The target is a tail assembly chaperone from Proteiniclasticum.

Target sequence: MAKVYDIVNRLKNEKPIIKLTEDRSFQVYTSKNSAILIKGIAEDKDIDEFKRIDMIIEAGLGKEALDLVNELELTIPELTIIVNAIMAAISDIELEEMEKLADEEVKKQRKK

Starting binder: EEEEEEETEEERERREARELLEELFELRLRLFGAITVFNNKLKEWFRQLLAESPGNREELEKALKEWEEAWEKFKEEWEKKLEEDKELIEKLS

Backbone model:
Amino acid sequence: MAKVYDIVNRLKNEKPIIKLTEDRSFQVYTSKNSAILIKGIAEDKDIDEFKRIDMIIEAGLGKEALDLVNELELTIPELTIIVNAIMAAISDIELEEMEKLADEEVKKQRKK
Amino acid sequence: EEEEEEETEEERERREARELLEELFELRLRLFGAITVFNNKLKEWFRQLLAESPGNREELEKALKEWEEAWEKFKEEWEKKLEEDKELIEKLS
């Protein structure tokens, strides 16, 4: 009889949720593989920035979420909020903290 | 209202191109900010993994160093794109 190492209760399989509309919410893919994929997309020099956003949203929230985002016809600031939320969820920090840190980087770059 | 002049077709096309490039610059800048924070957070996670896994320390430290070098190259390329955007915007002013 094989010994069973039961670790089910020690595996937290809870995924963060991003609410895109009053009635549409999506789980964030926060696995190590998803983080690596999104890092690769973020650093891909051969795609334009709008394609980059689409790929990050699909990688983080899935195809259905991307289709909804495209239907909403969001502004650039609104699209970046979604990217920040996905990255914050994967990074295990609050959206407000992510936005604060990202804004600090933006301010540094504007001063150059 | 005070200094109203009729735009030529060339002036309109130039203004519209400038405005589009300013929007692209803003998008690239916002993405740069988010991507930088994300990279920093992933490196923090990797450093924590390194501290918890001493058996592979040399290999993990080499990987971290390569990560930081690749990041600096990416950052330089992105900053060059931002500067090129600014120069083109100024030419279209």

All structures and binding changes described here were computed, not measured in the lab.

Round 1 changed the binder's F to W at position 32, I to M at 35 and F to L at 38 in helix 1, and E to M at 77 in helix 2. On the target, F32 had touched Q109, I35 had met A42, and F38 had nestled among A35, I38, K39, M87 and I90. Predicted engagement fell far below that of the starting design. No reliable pose emerged, leaving the cause uncertain.

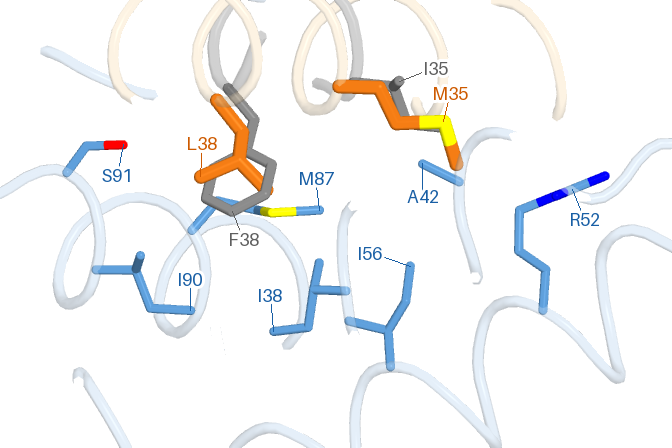
F to L at 38 and I to M at 35 near target I38, A42 and M87, with old side chains gray, new ones orange and target residues blue. In every panel, a dashed line is a polar contact in that particular model; the text follows the consensus of the predictions, so the two can differ.

Round 2 substituted I to T at position 35, W to F at 71 and L to F at 82, which had contacted target A42, E43 and Q109, respectively. The model made this look like a better binder, and it became the best design so far. T35 and F82 kept their partners, while F71 only grazed E43. Elsewhere, the binder's K81 no longer crowded target R52, possibly easing repulsion.

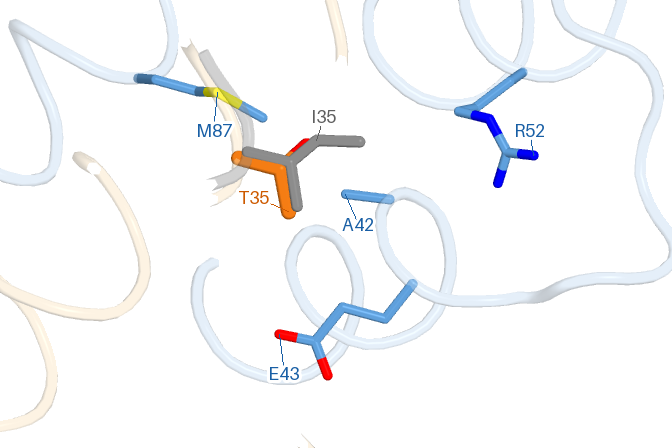
I to T at 35 near target A42 and E43.

Round 3 tried L to I at position 27, R to K at 30, A to E at 34 and N to K at 39. L27 had lain against target E49, F50, I53 and I76, and R30 against T80 and P77. Predicted binding deteriorated sharply. I27 kept only I76, suggesting that leucine's shape suited this greasy patch. A new salt bridge from position 39 to target E43 did not compensate.

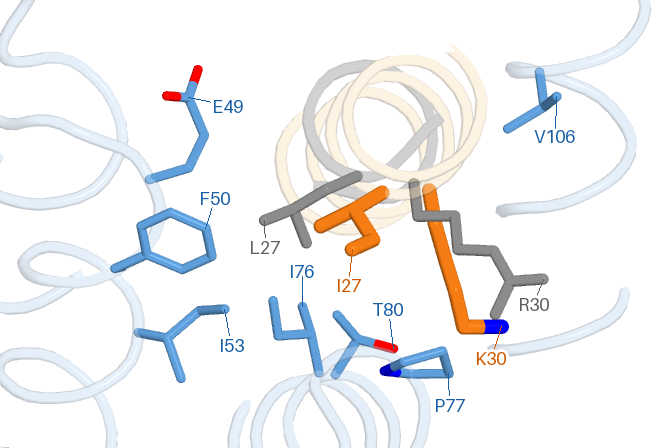
L to I at 27 and R to K at 30 near target F50, I76 and T80.

Round 4 changed L to Y at position 31, G to M at 33, A to V at 34 and F to W at 38. L31 had touched target E49, I53 and V83, and F38 the pocket around M87. The variant was predicted to engage far less strongly than the best design so far. It had no dependable pose, perhaps because every substitution added bulk to helix 1.

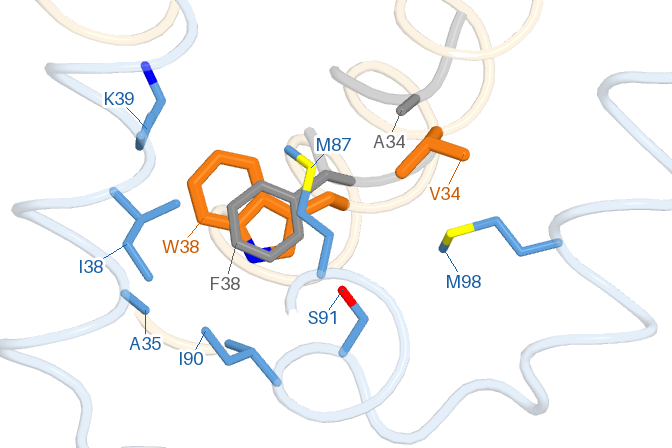
F to W at 38 and A to V at 34 near target M87 and I90.

Round 5 brought R to F at position 30, A to I at 34, A to N at 70 and W to D at 78. In helix 2, W78 had covered target E43, D44, K45 and R52. The computed effect was reduced engagement. D78 formed a salt bridge with K45 but gave up the rest, so a charge pair may be a poor trade for a broad ring.

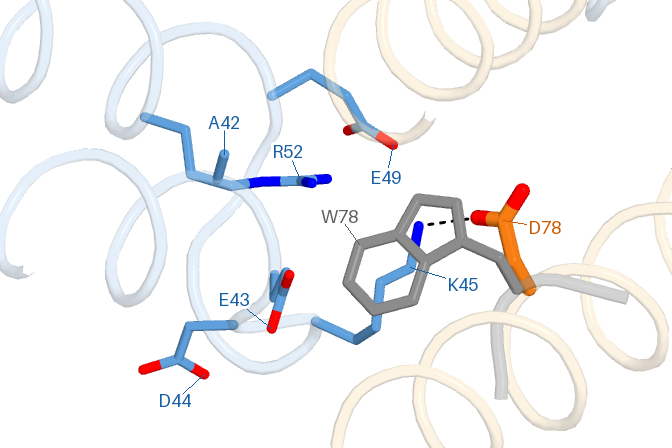
W to D at 78 near target E43, K45 and R52.

Round 6 substituted A to L at position 34, V to Y at 37 and A to Y at 70. V37 had rested on target M98, L101 and A102, while both alanines made only glancing contact. In the model, this looked like a much worse binder. The pose was unresolved, and crowding by the larger side chains was one plausible cause.

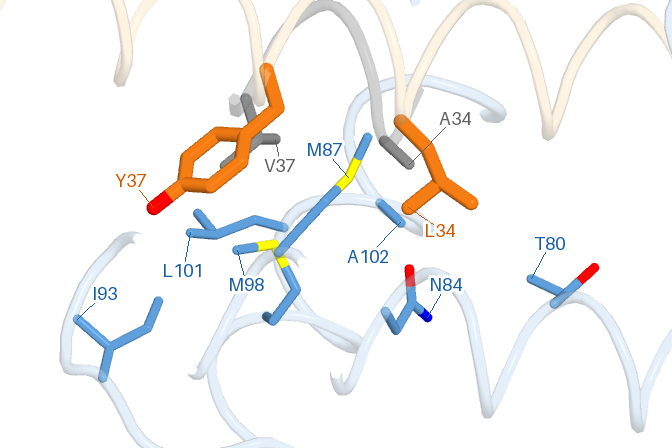
V to Y at 37 and A to L at 34 near target M87, M98 and L101.

Round 7 tried R to N at position 28, G to N at 33, V to W at 37 and N to D at 39. R28 had formed a salt bridge with target E49, and G33 had skimmed A102, E105 and V106. Binding was expected to deteriorate greatly. The salt bridge became a hydrogen bond, W37 reached target I93, and the binder shifted, possibly to make room at 33 and 37.

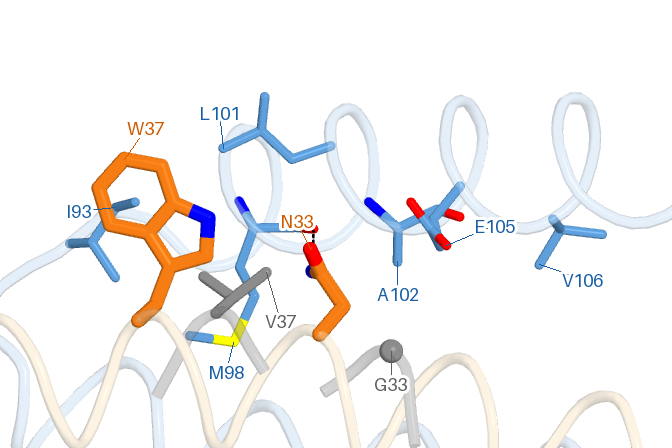
V to W at 37 and G to N at 33 near target I93, M98 and A102.

Round 8 changed R to F at position 30, F to L at 38, E to D at 77 and E to R at 79. F38 had occupied its pocket, and E79 had paired with target K112. The modelled variant engaged less strongly than the best design so far. L38 lost target A35 and I38, as though too short for the pocket, and the charge reversal at 79 removed the salt bridge.

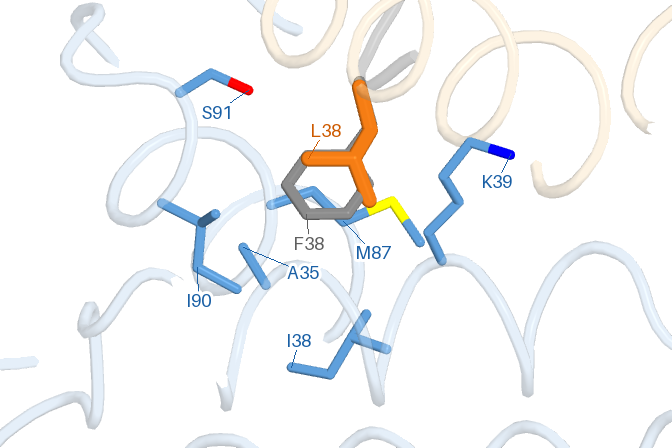
F to L at 38 near target A35, I38 and M87.

Round 9 introduced L to H at position 31, K to W at 41, F to N at 71 and W to R at 78. L31 had reached target V83, and W78 had spanned the loop around D44. Predicted engagement dropped. Despite new hydrogen bonds, H31 lost V83 and R78 sat beside the target's positive R52. Lost packing and repulsion may both have contributed.

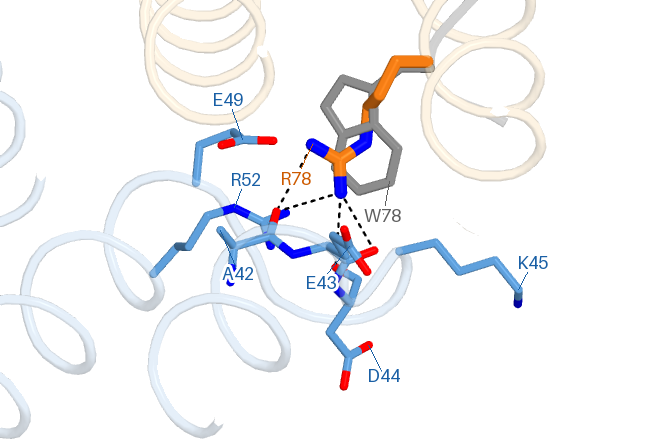
W to R at 78 near target A42, E43 and R52.

Round 10 substituted T to V at position 36, N to D at 39, K to I at 41 and W to R at 45, all in helix 1. On the target, T36 had touched E105, N39 had brushed K39 and E43, K41 had met S91 and I93, and W45 had met K32. This looked like a better binder in the prediction and became the best design so far. R45 hydrogen-bonded to the backbone of target S91, with I41 packed alongside. D39 lay against the target's positive K39, though also near its negative E43. Any of these could have helped, and none was tested alone.

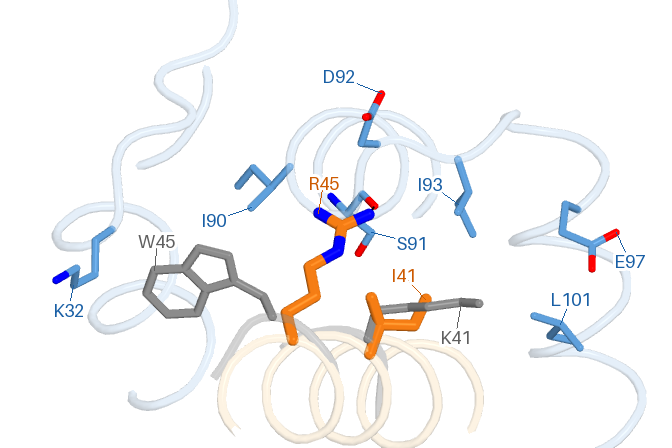
K to I at 41 and W to R at 45 near target K32, S91 and I93.

Round 11 tried D to H at position 39, L to E at 49 and E to S at 77. D39 had touched target K39, E77 had touched K45, and L49 had no steady partner. Modelled binding deteriorated. E49 of the binder gained a salt bridge to target K32 and S77 nearly let go of K45. H39 hydrogen-bonded to K39 but lacked the complementary negative charge, which may have mattered.

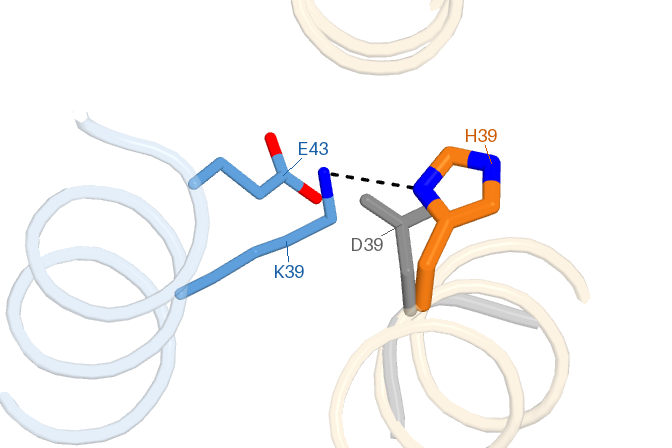
D to H at 39 near target K39 and E43.

Round 12 changed E to N at position 23, R to H at 28, E to Y at 79 and K to R at 86. R28 and E79 had made salt bridges with target E49 and K112, and K86 had bonded to the K112 backbone. The variant was predicted to engage less strongly. Y79 and R86 both turned to target Q109, which apparently did not make up for the lost charge pairs.

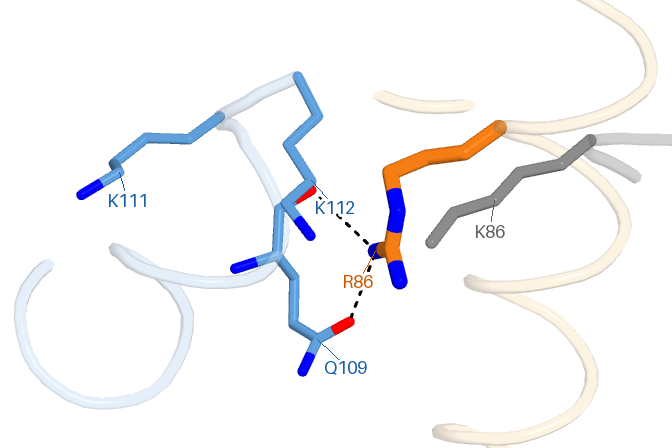
K to R at 86 near target Q109 and K112.

Round 13 combined L to E at position 49, A to N at 70 and E to S at 77. Only E77 had a steady partner, target K45. Computed engagement was comparable to the best design so far, which was retained. The changes at 49 and 77 gave the same contacts as in round 11, pointing to histidine at 39 as that round's likely liability.

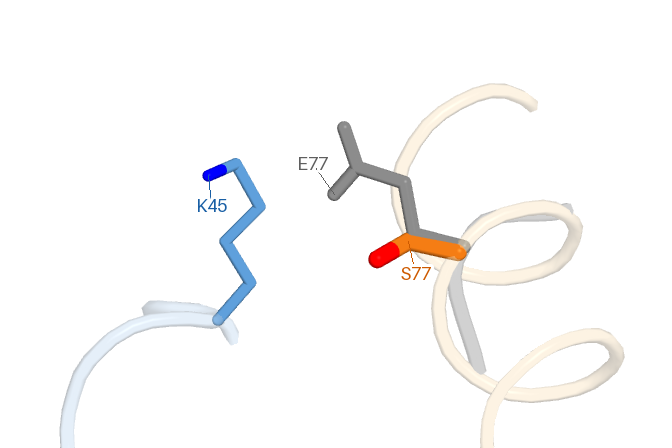
E to S at 77 near target K45.

Round 14 substituted L to M at position 29, V to R at 37 and D to R at 39. L29 had lain along target V106, Q109 and R110, V37 on the M98 patch, and D39 against K39. The prediction showed a much worse binder. R37 paired with target E105 but abandoned M98 and A102, while R39 set a positive charge against lysine. Both seemed poor chemical matches.

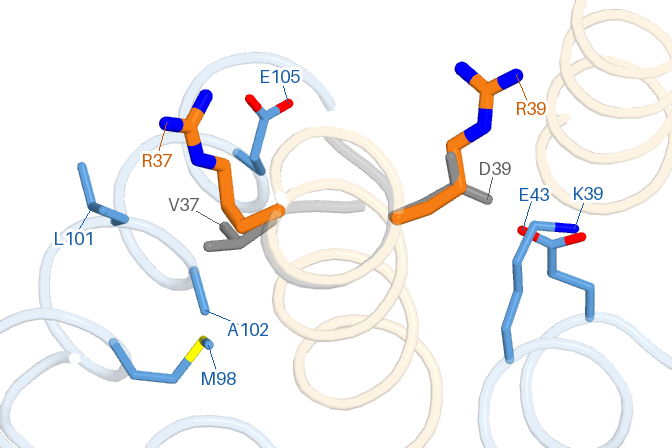
V to R at 37 and D to R at 39 near target K39, M98 and E105.

Round 15 tried E to Q at position 23, L to F at 29, R to M at 45 and F to I at 46. L29 had packed around target Q109, and R45 had bonded to S91. Binding was expected to weaken. F29 preserved leucine's contacts, but methionine could not supply the hydrogen bond, a possible reason for the decline.

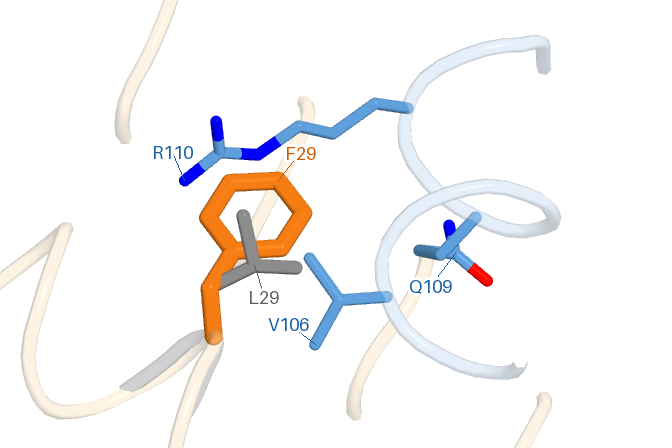
L to F at 29 near target V106, Q109 and R110.

Round 16 changed E to D at position 23, F to Y at 25, L to Q at 27 and L to W at 42. L27 had covered the patch around target F50, and L42 had touched A35 and K39. The modelled variant engaged less strongly. W42 gained a hydrogen bond to target S91, but polar Q27 held only I76, again suggesting that this site favored leucine.

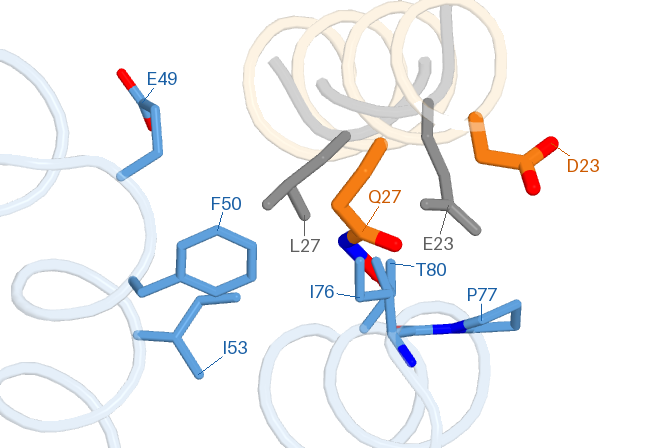
L to Q at 27 and E to D at 23 near target F50, I53 and I76.

Round 17 brought G to R at position 33, A to V at 34, F to Y at 71 and F to G at 82. G33 and A34 had just skirted target V106 and M87, respectively, and F82 had packed against Q109. Predicted engagement fell steeply. R33 found target D103, but the salt bridges from binder E26 and R28 vanished, as did contact at 82. Added bulk may have unseated helix 1.

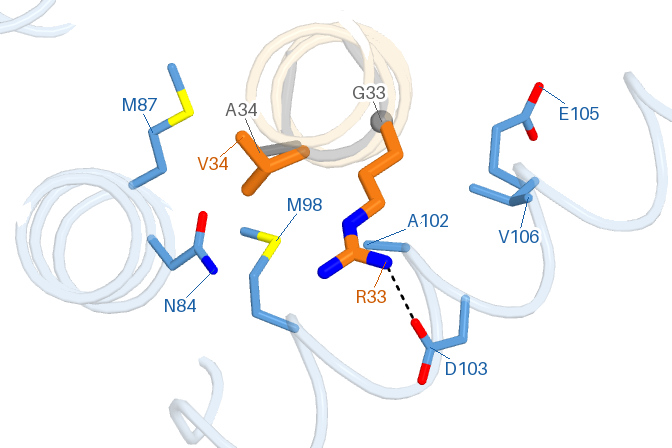
A to V at 34 and G to R at 33 near target M87, D103 and V106.

Round 18 substituted E to K at position 23, F to D at 38, E to P at 79 and F to L at 82. F38 had filled its pocket, while E79 and F82 had held target K112 and Q109. In the model, this looked like a far worse binder. D38 retained only M87 and bonded to S91, probably leaving the greasy pocket underfilled. Proline may also have disturbed helix 2.

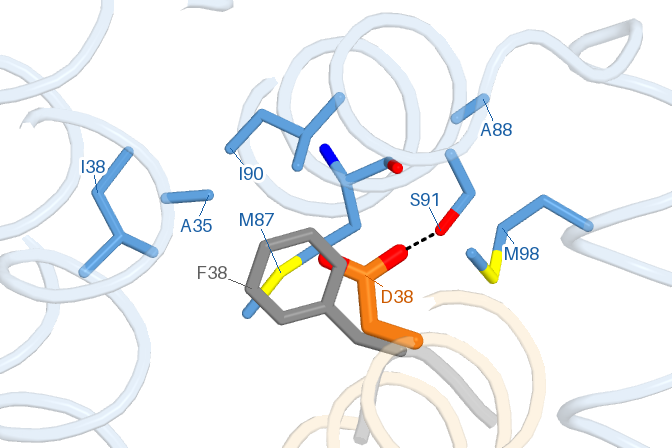
F to D at 38 near target I38, M87 and S91.

Round 19 tried L to Y at position 31, R to Q at 45, F to E at 74 and E to S at 83. L31 had touched target E49, I53 and V83, R45 had bonded to S91, and F74 had rested on E43. Predicted binding deteriorated markedly. Y31 moved toward target R52 and I56, perhaps too large for leucine's niche, while Q45 and E74 scarcely reached the old partners.

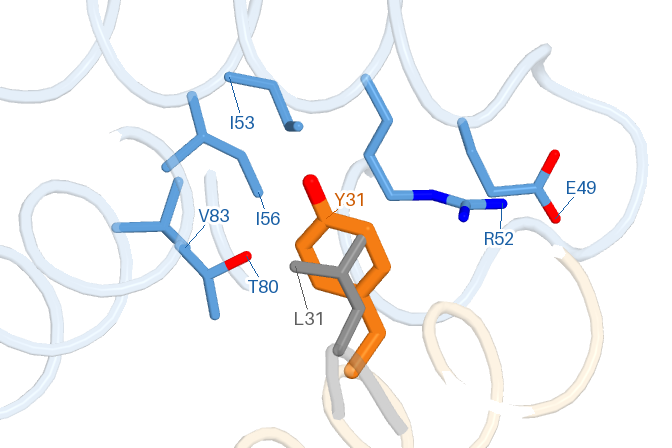
L to Y at 31 near target R52, I53 and V83.

The best design overall came from round 10 and carried the substitutions from round 2 as well. It was predicted to bind better than the start, with a confidently modelled interface.

Final binder: EEEEEEETEEERERREARELLEELFELRLRLFGATVVFDNILKERFRQLLAESPGNREELEKALKEWEEAFEKFKEEWEKKFEEDKELIEKLS

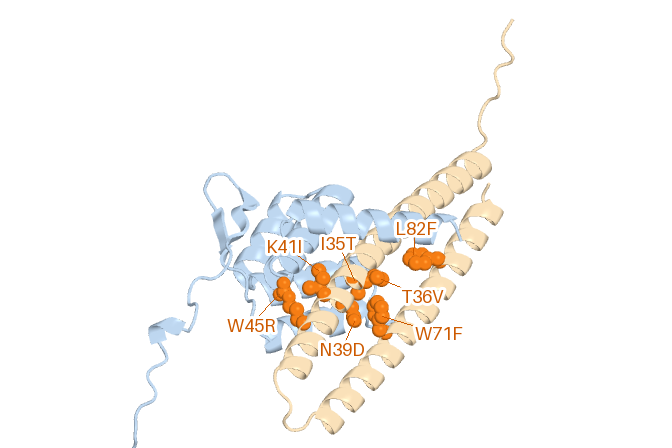
The whole final complex, with the target pale blue, the binder pale orange and side chains that differ from the start as orange spheres.

The predictions favored a closely fitted, largely hydrophobic face on binder helix 1: leucines at 27 and 31 around target I53, leucine at 29 by V106, valine at 37 on M98 and L101, and phenylalanine at 38 in the pocket lined by I38, M87 and I90. Positions 33 and 34 fared best as tiny glycine and alanine. On helix 2, the favored design laid the aromatic F74, W78 and F82 against target E43, the D44 loop and Q109.

Around this core, the predictions favored binder E26, R28 and E79 pairing with target R110, E49 and K112, aspartate at 39 beside target K39, and arginine at 45 reaching the S91 backbone. They disfavored bulk at 33, 34 and 37, positive charge at 39, and giving up packing for a new polar contact. Because substitutions always came in groups, each of these preferences remains an inference.